The surface we are looking at is a stretch of helix with a short strand and loop beside it, offering a mix of oily and charged side chains. It belongs to a CMP/dCMP-type deaminase domain-containing protein, and the binder covering it is a nanobody. Every structure and outcome here is a prediction, with no experimental affinity data behind it.

The target sequence: MTMNQRPSRPLTLMEVAELYAKRSTCSRAHVGVVIAHEGRILSTGYNGSPAGMPHCNHSDDPPDYPGCRTAVHAEANAIAFAAKHGIRLSDAELYTTFSPCLPCAQLIINAGICTVYIRNEYRTRDGEDLLEAASIDIIRV

The starting nanobody: QVQLVESGGGLVQAGGSLRLSCAASGSISSMSLIGWYRQAPGKQRELVAAIVRGGPPLYADSVKGRFTLSRDNAKNTVYLQMNSLKPEDTAVYYCNVITGGEYWGQGTQVTVSS

Backbone model:
Amino acid sequence: MTMNQRPSRPLTLMEVAELYAKRSTCSRAHVGVVIAHEGRILSTGYNGSPAGMPHCNHSDDPPDYPGCRTAVHAEANAIAFAAKHGIRLSDAELYTTFSPCLPCAQLIINAGICTVYIRNEYRTRDGEDLLEAASIDIIRV
Amino acid sequence: QVQLVESGGGLVQAGGSLRLSCAASGSISSMSLIGWYRQAPGKQRELVAAIVRGGPPLYADSVKGRFTLSRDNAKNTVYLQMNSLKPEDTAVYYCNVITGGEYWGQGTQVTVSS
């Protein structure tokens, strides 16, 4: 290993999640996720419309309309991809560019994911509070 | 267990092109991640381009449209084609893979003169 310490694997995987976030076409948020275990990436995701559906269109929304209602959250997309392809997620590590919302935390728990790496905190903590209550390790990267 | 050897760096004038190669000692078709990082003097390293297995190539905004990541599975070699080079692309470029562990090459210097 060089004297200048190469980046740790969690930092590498978080940076990949950030590249996935850039694929999101949603104007409200760009979130990326990587799920990995035992040195392998098991699934990836970013927030976007369900497969085969049009990209979200906010041109007709009133100015005060709450968020994008058609986009699937990055965490949910990554878990759904794993389910579609028969990929086991129990004991895996999830890397997300933003703190999971409460519904995504519920999915993370029930997928059997045991560690969540988070880069940016979101304004609410209810998702992180639920992960902590389920004894899931939260690591800031 | 996986050894990575980069080549193809050097000195080039702005607007020019270089192709970096990363030869792996094992099969690249099964690797979870194949990527290129760069680090300029005094700056933090930057993930420039990556392929996650089964997915499309991904690029940082600073290089999108100018750099192309590709691979030759038969030769176990990954390429980074760098076009329209700018002085700010000057850095040491590192090949990186994740496959049961994380592995890095030694780096190759790219210098873009104005």
């Amino acid at each position: 290993m060089t004297m200048n310490q190469r980046p740790s694997r969690p930092l590498t995987l978080m940076e990949v999640a950030e590249l996935y976030a850039k694929r999101s076409t949603c104007s409200r948020a760009h979130v990326g996720v990587v799920i990995a275990h035992e040195g392998r990436i098991l699934s990836t995701g970013y927030n976007g419309s369900p497969a085969g559906m049009p990209h979200c269109n906010h041109s007709d929304d009133p100015p005060d309309y709450p968020g994008c209602r058609t986009a699937v959250h990055a965490e949910a997309n990554a878990i759904a991809f794993a389910a579609k392809h028969g990929i086991r997620l129990s004991d895996a590590e999830l890397y997300t560019t933003f703190s999971p919302c409460l519904p995504c935390a519920q999915l993370i728990i029930n997928a059997g994911i045991c560690t969540v790496y988070i880069r940016n905190e979101y304004r609410t903590r209810d998702g992180e509070d639920l992960l902590e209550a389920a004894s899931i390790d939260i690591i800031r990267v | 267990q996986v050894q990575l050897v980069e080549s193809g760096g050097g000195l080039v004038q702005a607007g020019g092109s270089l192709r970096l190669s990363c030869a792996a000692s094992g099969s690249i078709s099964s690797m979870s991640l194949i990527g290129w990082y760069r680090q300029a003097p005094g700056k933090q390293r930057e993930l420039v381009a990556a392929i996650v297995r089964g997915g499309p190539p991904l690029y940082a905004d600073s290089v999108k449209g100018r750099f192309t990541l590709s691979r030759d599975n038969a030769k176990n070699t990954v390429y980074l084609q760098m076009n329209s080079l700018k002085p700010e692309d000057t850095a040491v470029y590192y090949c990186n893979v994740i496959t049961g562990g994380e592995y890095w090459g030694q780096g190759t210097q790219v210098t873009v003169s104005s």

Numbering runs sequentially along each chain, without an antibody scheme. At the outset, the binder's framework and CDR2 lie along the target helix from Glu15 to Arg23, while CDR1 and CDR3 reach the target's Gly39, Arg40 and Ile41. Mutations are always in the binder, and each trial builds on the best design so far, the current lead.

We begin in CDR3, with threonine in place of Ile98, valine in place of Thr99 and leucine in place of Gly101. The target is predicted to associate far less readily with this variant, and no reliable pose emerges. Ile98 rests against the target's Leu13 and Gly39, while the other two only graze the surface. Losing that oily contact may matter, but the three mutations cannot be separated.

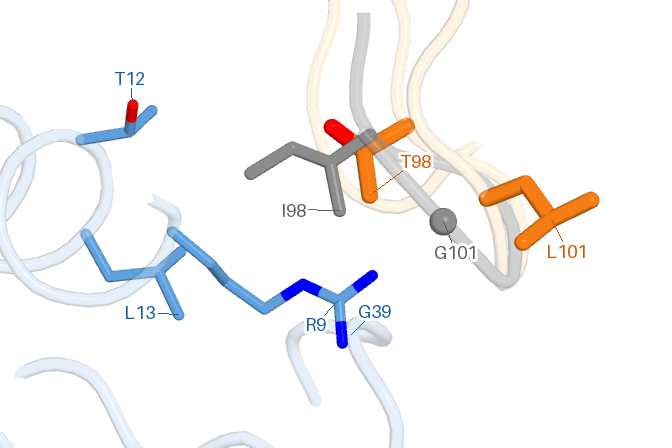
Thr98 and Leu101 near target Arg9, Thr12, Leu13 and Gly39, with old side chains gray, new ones orange and target residues blue. Only one of the repeated predictions is pictured each time, with dashes for its possible hydrogen bonds; the discussion ignores those that don't recur across predictions.

Under leucine in place of Pro56, in CDR2, the computed affinity moves upward, and this becomes the current lead. The proline brushes the target's Arg23 and the leucine makes no lasting contact, so the contacts do not explain the gain.

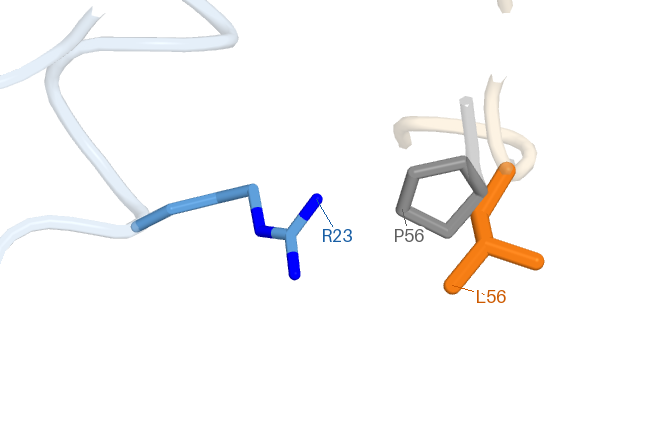
Leucine in place of Pro56, with target Arg23.

Next, glutamine in place of Leu58 and histidine in place of Ile98 greatly weaken the predicted association, leaving no dependable pose. Leu58 lies against the target's Leu19, Tyr20 and Arg23, and Ile98 against its Arg9, Thr12, Leu13 and Gly39. Two hydrophobic contacts turn polar at once, and either could be responsible.

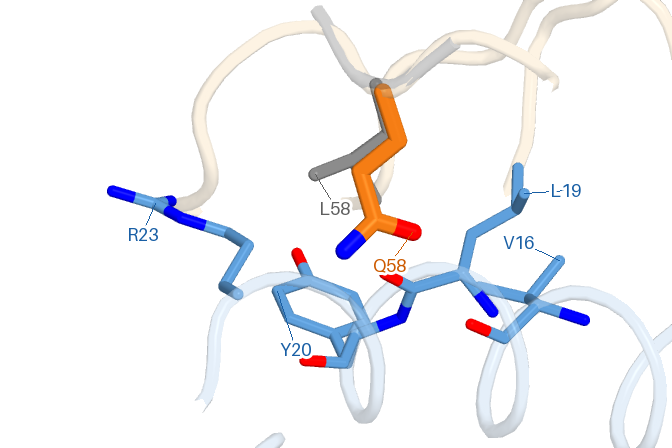
Gln58, laid onto the earlier pose, with target Val16, Leu19, Tyr20 and Arg23.

Putting tyrosine in place of Gly100 should make binding much weaker. The backbone hydrogen bond to the target's Gly39 survives and the ring meets its Arg40, but a backbone bond to its Arg9 goes. Perhaps this loop needs glycine's small size and flexibility.

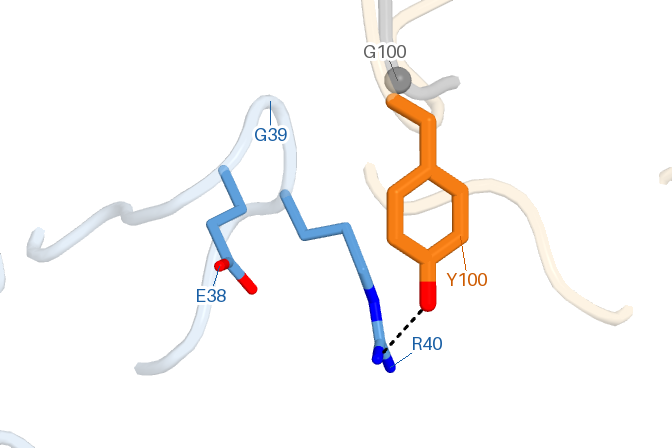
Tyrosine in place of Gly100, with target Glu38, Gly39 and Arg40.

Now take glutamine in place of Leu58 alone. It pushes predicted binding sharply downward, and the model cannot settle on a pose. This mutation is therefore sufficient for the loss, probably because a polar amide poorly replaces leucine against the target's Leu19, Tyr20 and the hydrocarbon stem of Arg23.

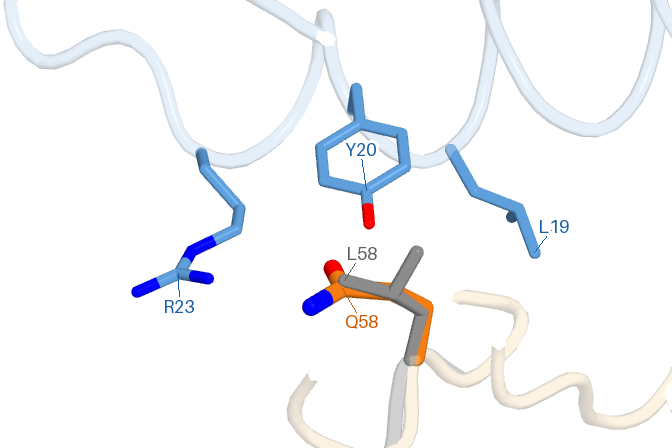
Gln58, laid onto the earlier pose, with target Leu19, Tyr20 and Arg23.

With isoleucine in place of Leu58 and lysine in place of Asn96, the binder is expected to associate far less readily, again without a trustworthy pose. Isoleucine stays oily but branches nearer the backbone, which may spoil the fit. Equally, lysine brings length and charge where Asn96 only skims the target's Thr12.

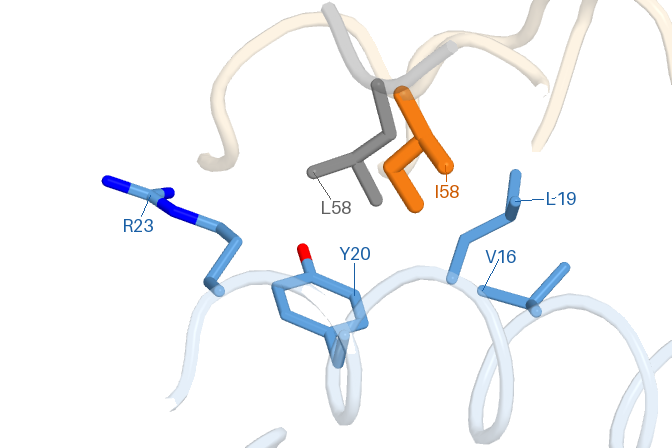
Ile58, laid onto the earlier pose, with target Val16, Leu19, Tyr20 and Arg23.

Under leucine in place of Ile98 and aspartate in place of Thr99, the modelled affinity rises, and both join the current lead. Leu98 keeps only the target's Gly39 from isoleucine's partners in this model. Position 99, however, goes from grazing Gly39 to forming a salt bridge with the target's Arg40, a plausible source of the gain.

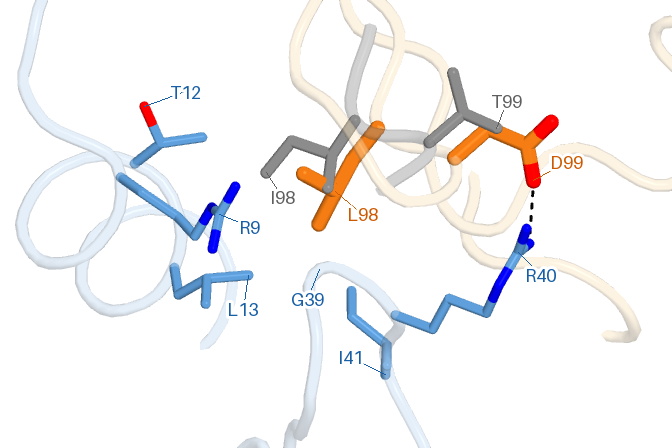
Leu98 and Asp99, with target Arg9, Thr12, Leu13, Gly39, Arg40 and Ile41.

Glutamine in place of Leu98, aspartate in place of Gly100 and tryptophan in place of Gly101 severely weaken the predicted association, and no convincing pose remains. Leu98 and Gly100 both engage the target's Gly39, and Gly101 passes close to its Arg9. Lost hydrophobic contact and crowding of the loop are both possible causes.

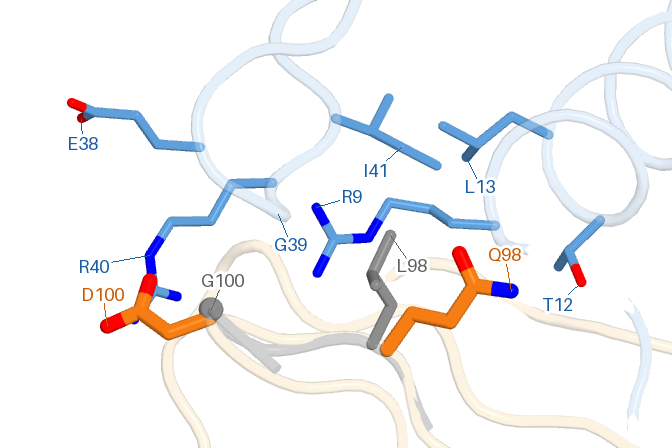
Gln98 and Asp100, laid onto the earlier pose, near target Arg9, Leu13, Gly39 and Arg40.

Back in CDR2, glutamate in place of both Gly55 and Leu56, with leucine in place of Tyr59, should make binding tighter, and all three enter the current lead. Glu55 gains light contact with the target's Tyr20, Thr44 and Phe81, Glu56 has no stable partner, and position 59 still just brushes the target's Leu19. In the framework, the binder's Arg45 gains contact with the target's Met3 and Leu11. Negative charge near the target's Arg23 may help, though no single mutation can claim the credit.

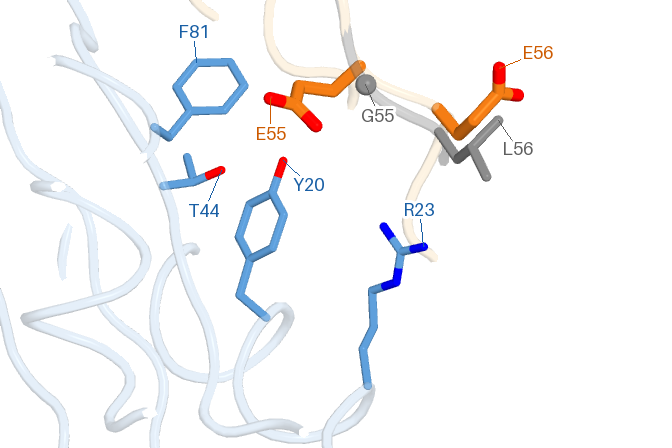
Glu55 and Glu56, with target Tyr20, Arg23, Thr44 and Phe81.

In CDR1, arginine in place of Ser32 drives predicted binding far downward. The serine sits against the target's Arg40 and hydrogen-bonds to the backbone of its Ile41, and arginine keeps neither contact. A long, positive side chain seems ill suited to a close approach beside another arginine.

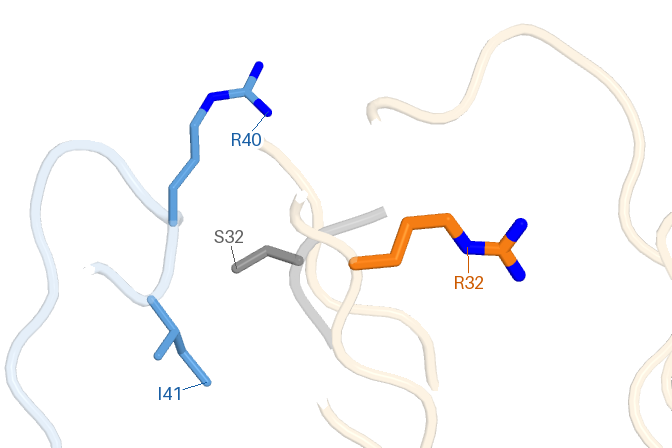
Arginine in place of Ser32, with target Arg40 and Ile41.

The target is expected to associate much less readily with a variant carrying tyrosine in place of both Ser32 and Leu33, and valine in place of Leu58. No pose is credible. Large rings replace the serine and a leucine that covers the target's Val16 and Ile41, while valine shortens the reach toward its Leu19 and Tyr20. Any of these could do the damage.

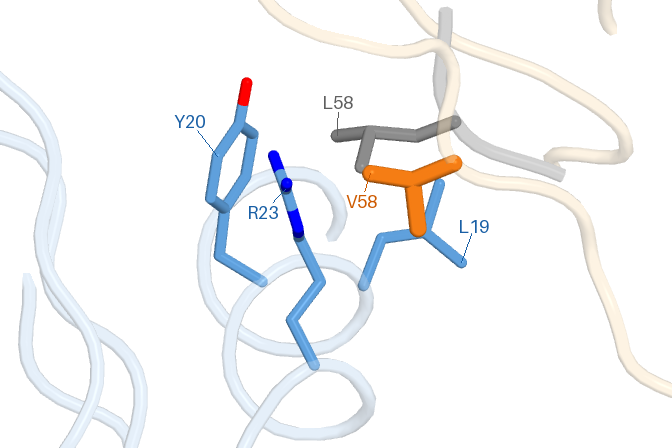
Valine in place of Leu58, with target Leu19, Tyr20 and Arg23.

Under valine in place of Leu33, leucine in place of Val52 and isoleucine in place of Glu102, the computed affinity falls steeply, and the binder sits differently. Positions 33 and 52 both leave the target's Ile41, shifting toward its Leu19 and Tyr20. Ile102 meets the target's Pro7, but its side chain cannot replace glutamate's hydrogen bonds to Ser8, Thr12 and the Arg9 backbone.

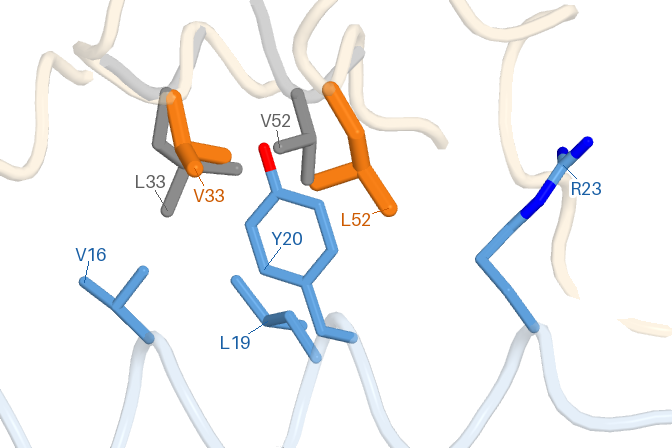
Leu52 and Val33, with the old binder laid onto the new pose, near target Val16, Leu19, Tyr20 and Arg23.

Relative to the current lead, glutamate in place of Leu98 weakens the predicted association. In the lead's model, the leucine now touches the target's Arg9, Leu13 and Gly39. Glutamate forms a salt bridge with Arg9 but gives up Leu13, and the binder's Tyr37 loses its hydrogen bond to the target's Glu15. The new charge pair apparently does not repay those losses.

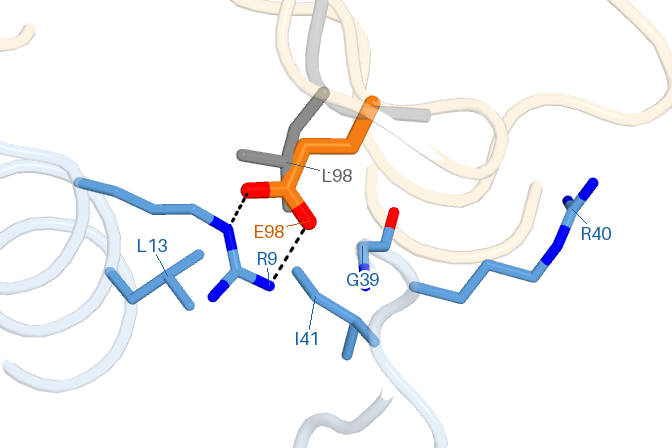
Glutamate in place of Leu98, with target Arg9, Leu13, Gly39, Arg40 and Ile41.

Adding methionine in place of Val52 and glutamine in place of Glu102 should make binding weaker. Methionine keeps the target's Tyr20 and Ile41 and adds its Val16 and Thr44. Glutamine still bonds to the target's Arg9 and Thr12, but loses Ser8 and carries no charge. Either mutation may be the cost, and wider contact evidently guarantees nothing.

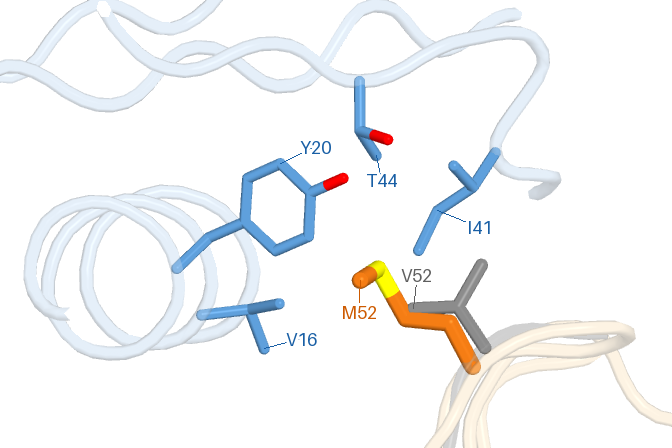
Methionine in place of Val52, with target Val16, Tyr20, Ile41 and Thr44.

Isoleucine in place of Ser32, glycine in place of Asp99 and glutamate in place of Gly100 push expected binding far downward, with no reliable pose. Together they remove the hydroxyl that bonds to the target's Ile41, the charge that pairs with its Arg40 and the glycine beside its Gly39.

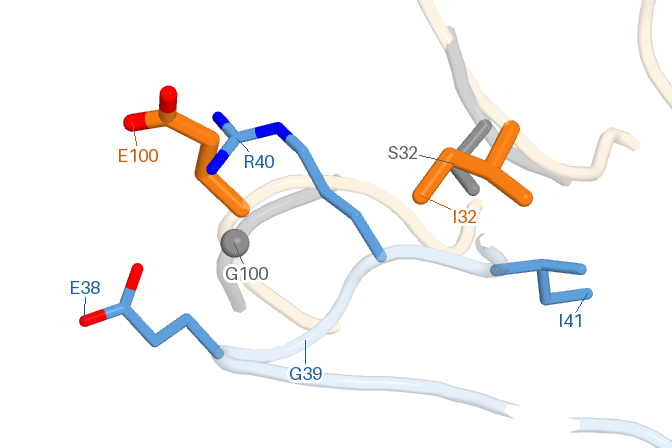
Ile32 and Glu100, laid onto the earlier pose, with target Glu38, Gly39, Arg40 and Ile41.

With isoleucine in place of Leu98, the binder is predicted to associate about as readily as the current lead, which keeps its leucine. Isoleucine holds on to the target's Arg9 and Leu13 and trades Gly39 for Thr12. Since either isomer serves, the earlier gain in CDR3 most likely comes from Asp99.

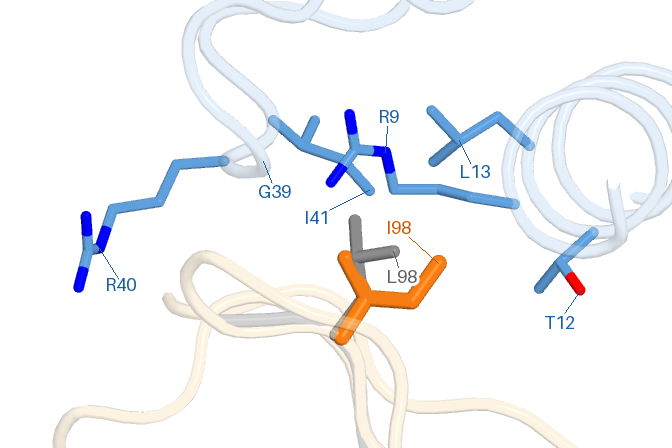
Isoleucine in place of Leu98, with target Arg9, Thr12, Leu13 and Gly39.

Under arginine in place of Ser32 and lysine in place of Leu98, the modelled affinity drops sharply and no dependable pose appears. Both add positive charge near target arginines, Arg40 and Arg9 respectively. Arg32 is very costly even alone, so lysine's share is uncertain.

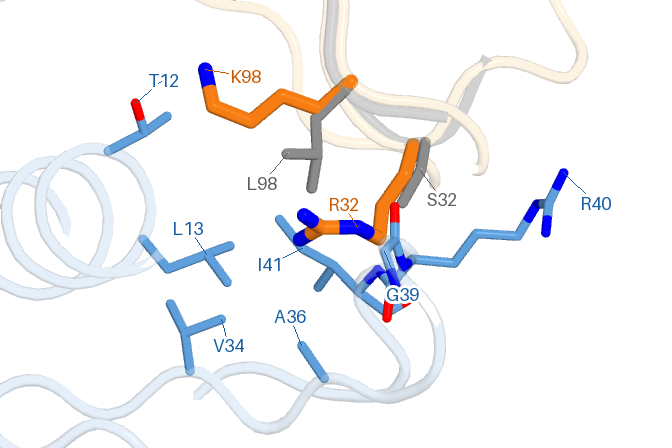
Lys98 and Arg32, laid onto the earlier pose, near target Leu13, Gly39, Arg40 and Ile41.

The best design overall thus carries Glu55, Glu56, Leu59, Leu98 and Asp99. It is predicted to bind far better than the starting nanobody, with a confidently modelled interface.

Its sequence: QVQLVESGGGLVQAGGSLRLSCAASGSISSMSLIGWYRQAPGKQRELVAAIVRGEEPLLADSVKGRFTLSRDNAKNTVYLQMNSLKPEDTAVYYCNVLDGGEYWGQGTQVTVSS

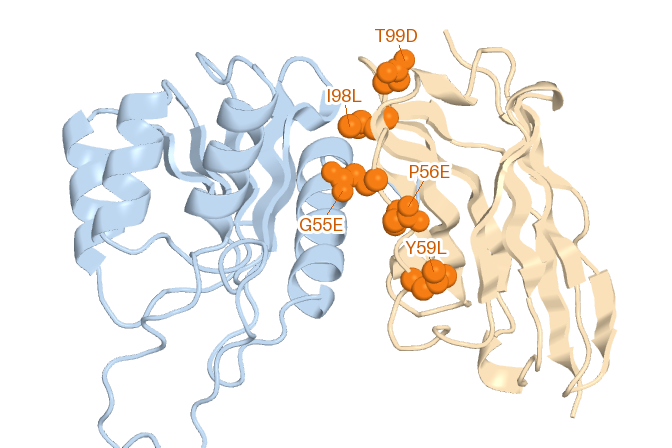
The final complex, target pale blue and binder pale orange, with side chains that differ from the start as orange spheres.

So what does this target want? The predictions favor hydrophobic cover for its Val16, Leu19, Tyr20 and Ile41, supplied by the binder's Leu33, Leu47, Val52 and Leu58, and leucine or isoleucine at binder position 98, beside target Leu13. They favor a small hydrogen-bonding serine at binder position 32 and glycine at 100, both bonding to the target's backbone.

Around that core, they favor aspartate at binder position 99 for the target's Arg40, and keeping Glu102 for its Ser8, Arg9 and Thr12. Acidic residues at binder positions 55 and 56 are welcome, at least alongside Leu59. The framework's Tyr37 and Arg45 meet target Glu15, and its Asp61 meets target Lys22, though no trial mutates them. What the predictions disfavor is a polar or charged side chain at binder position 58 or 98, bulk at 32 or 100, and positive charge facing the target's Arg40.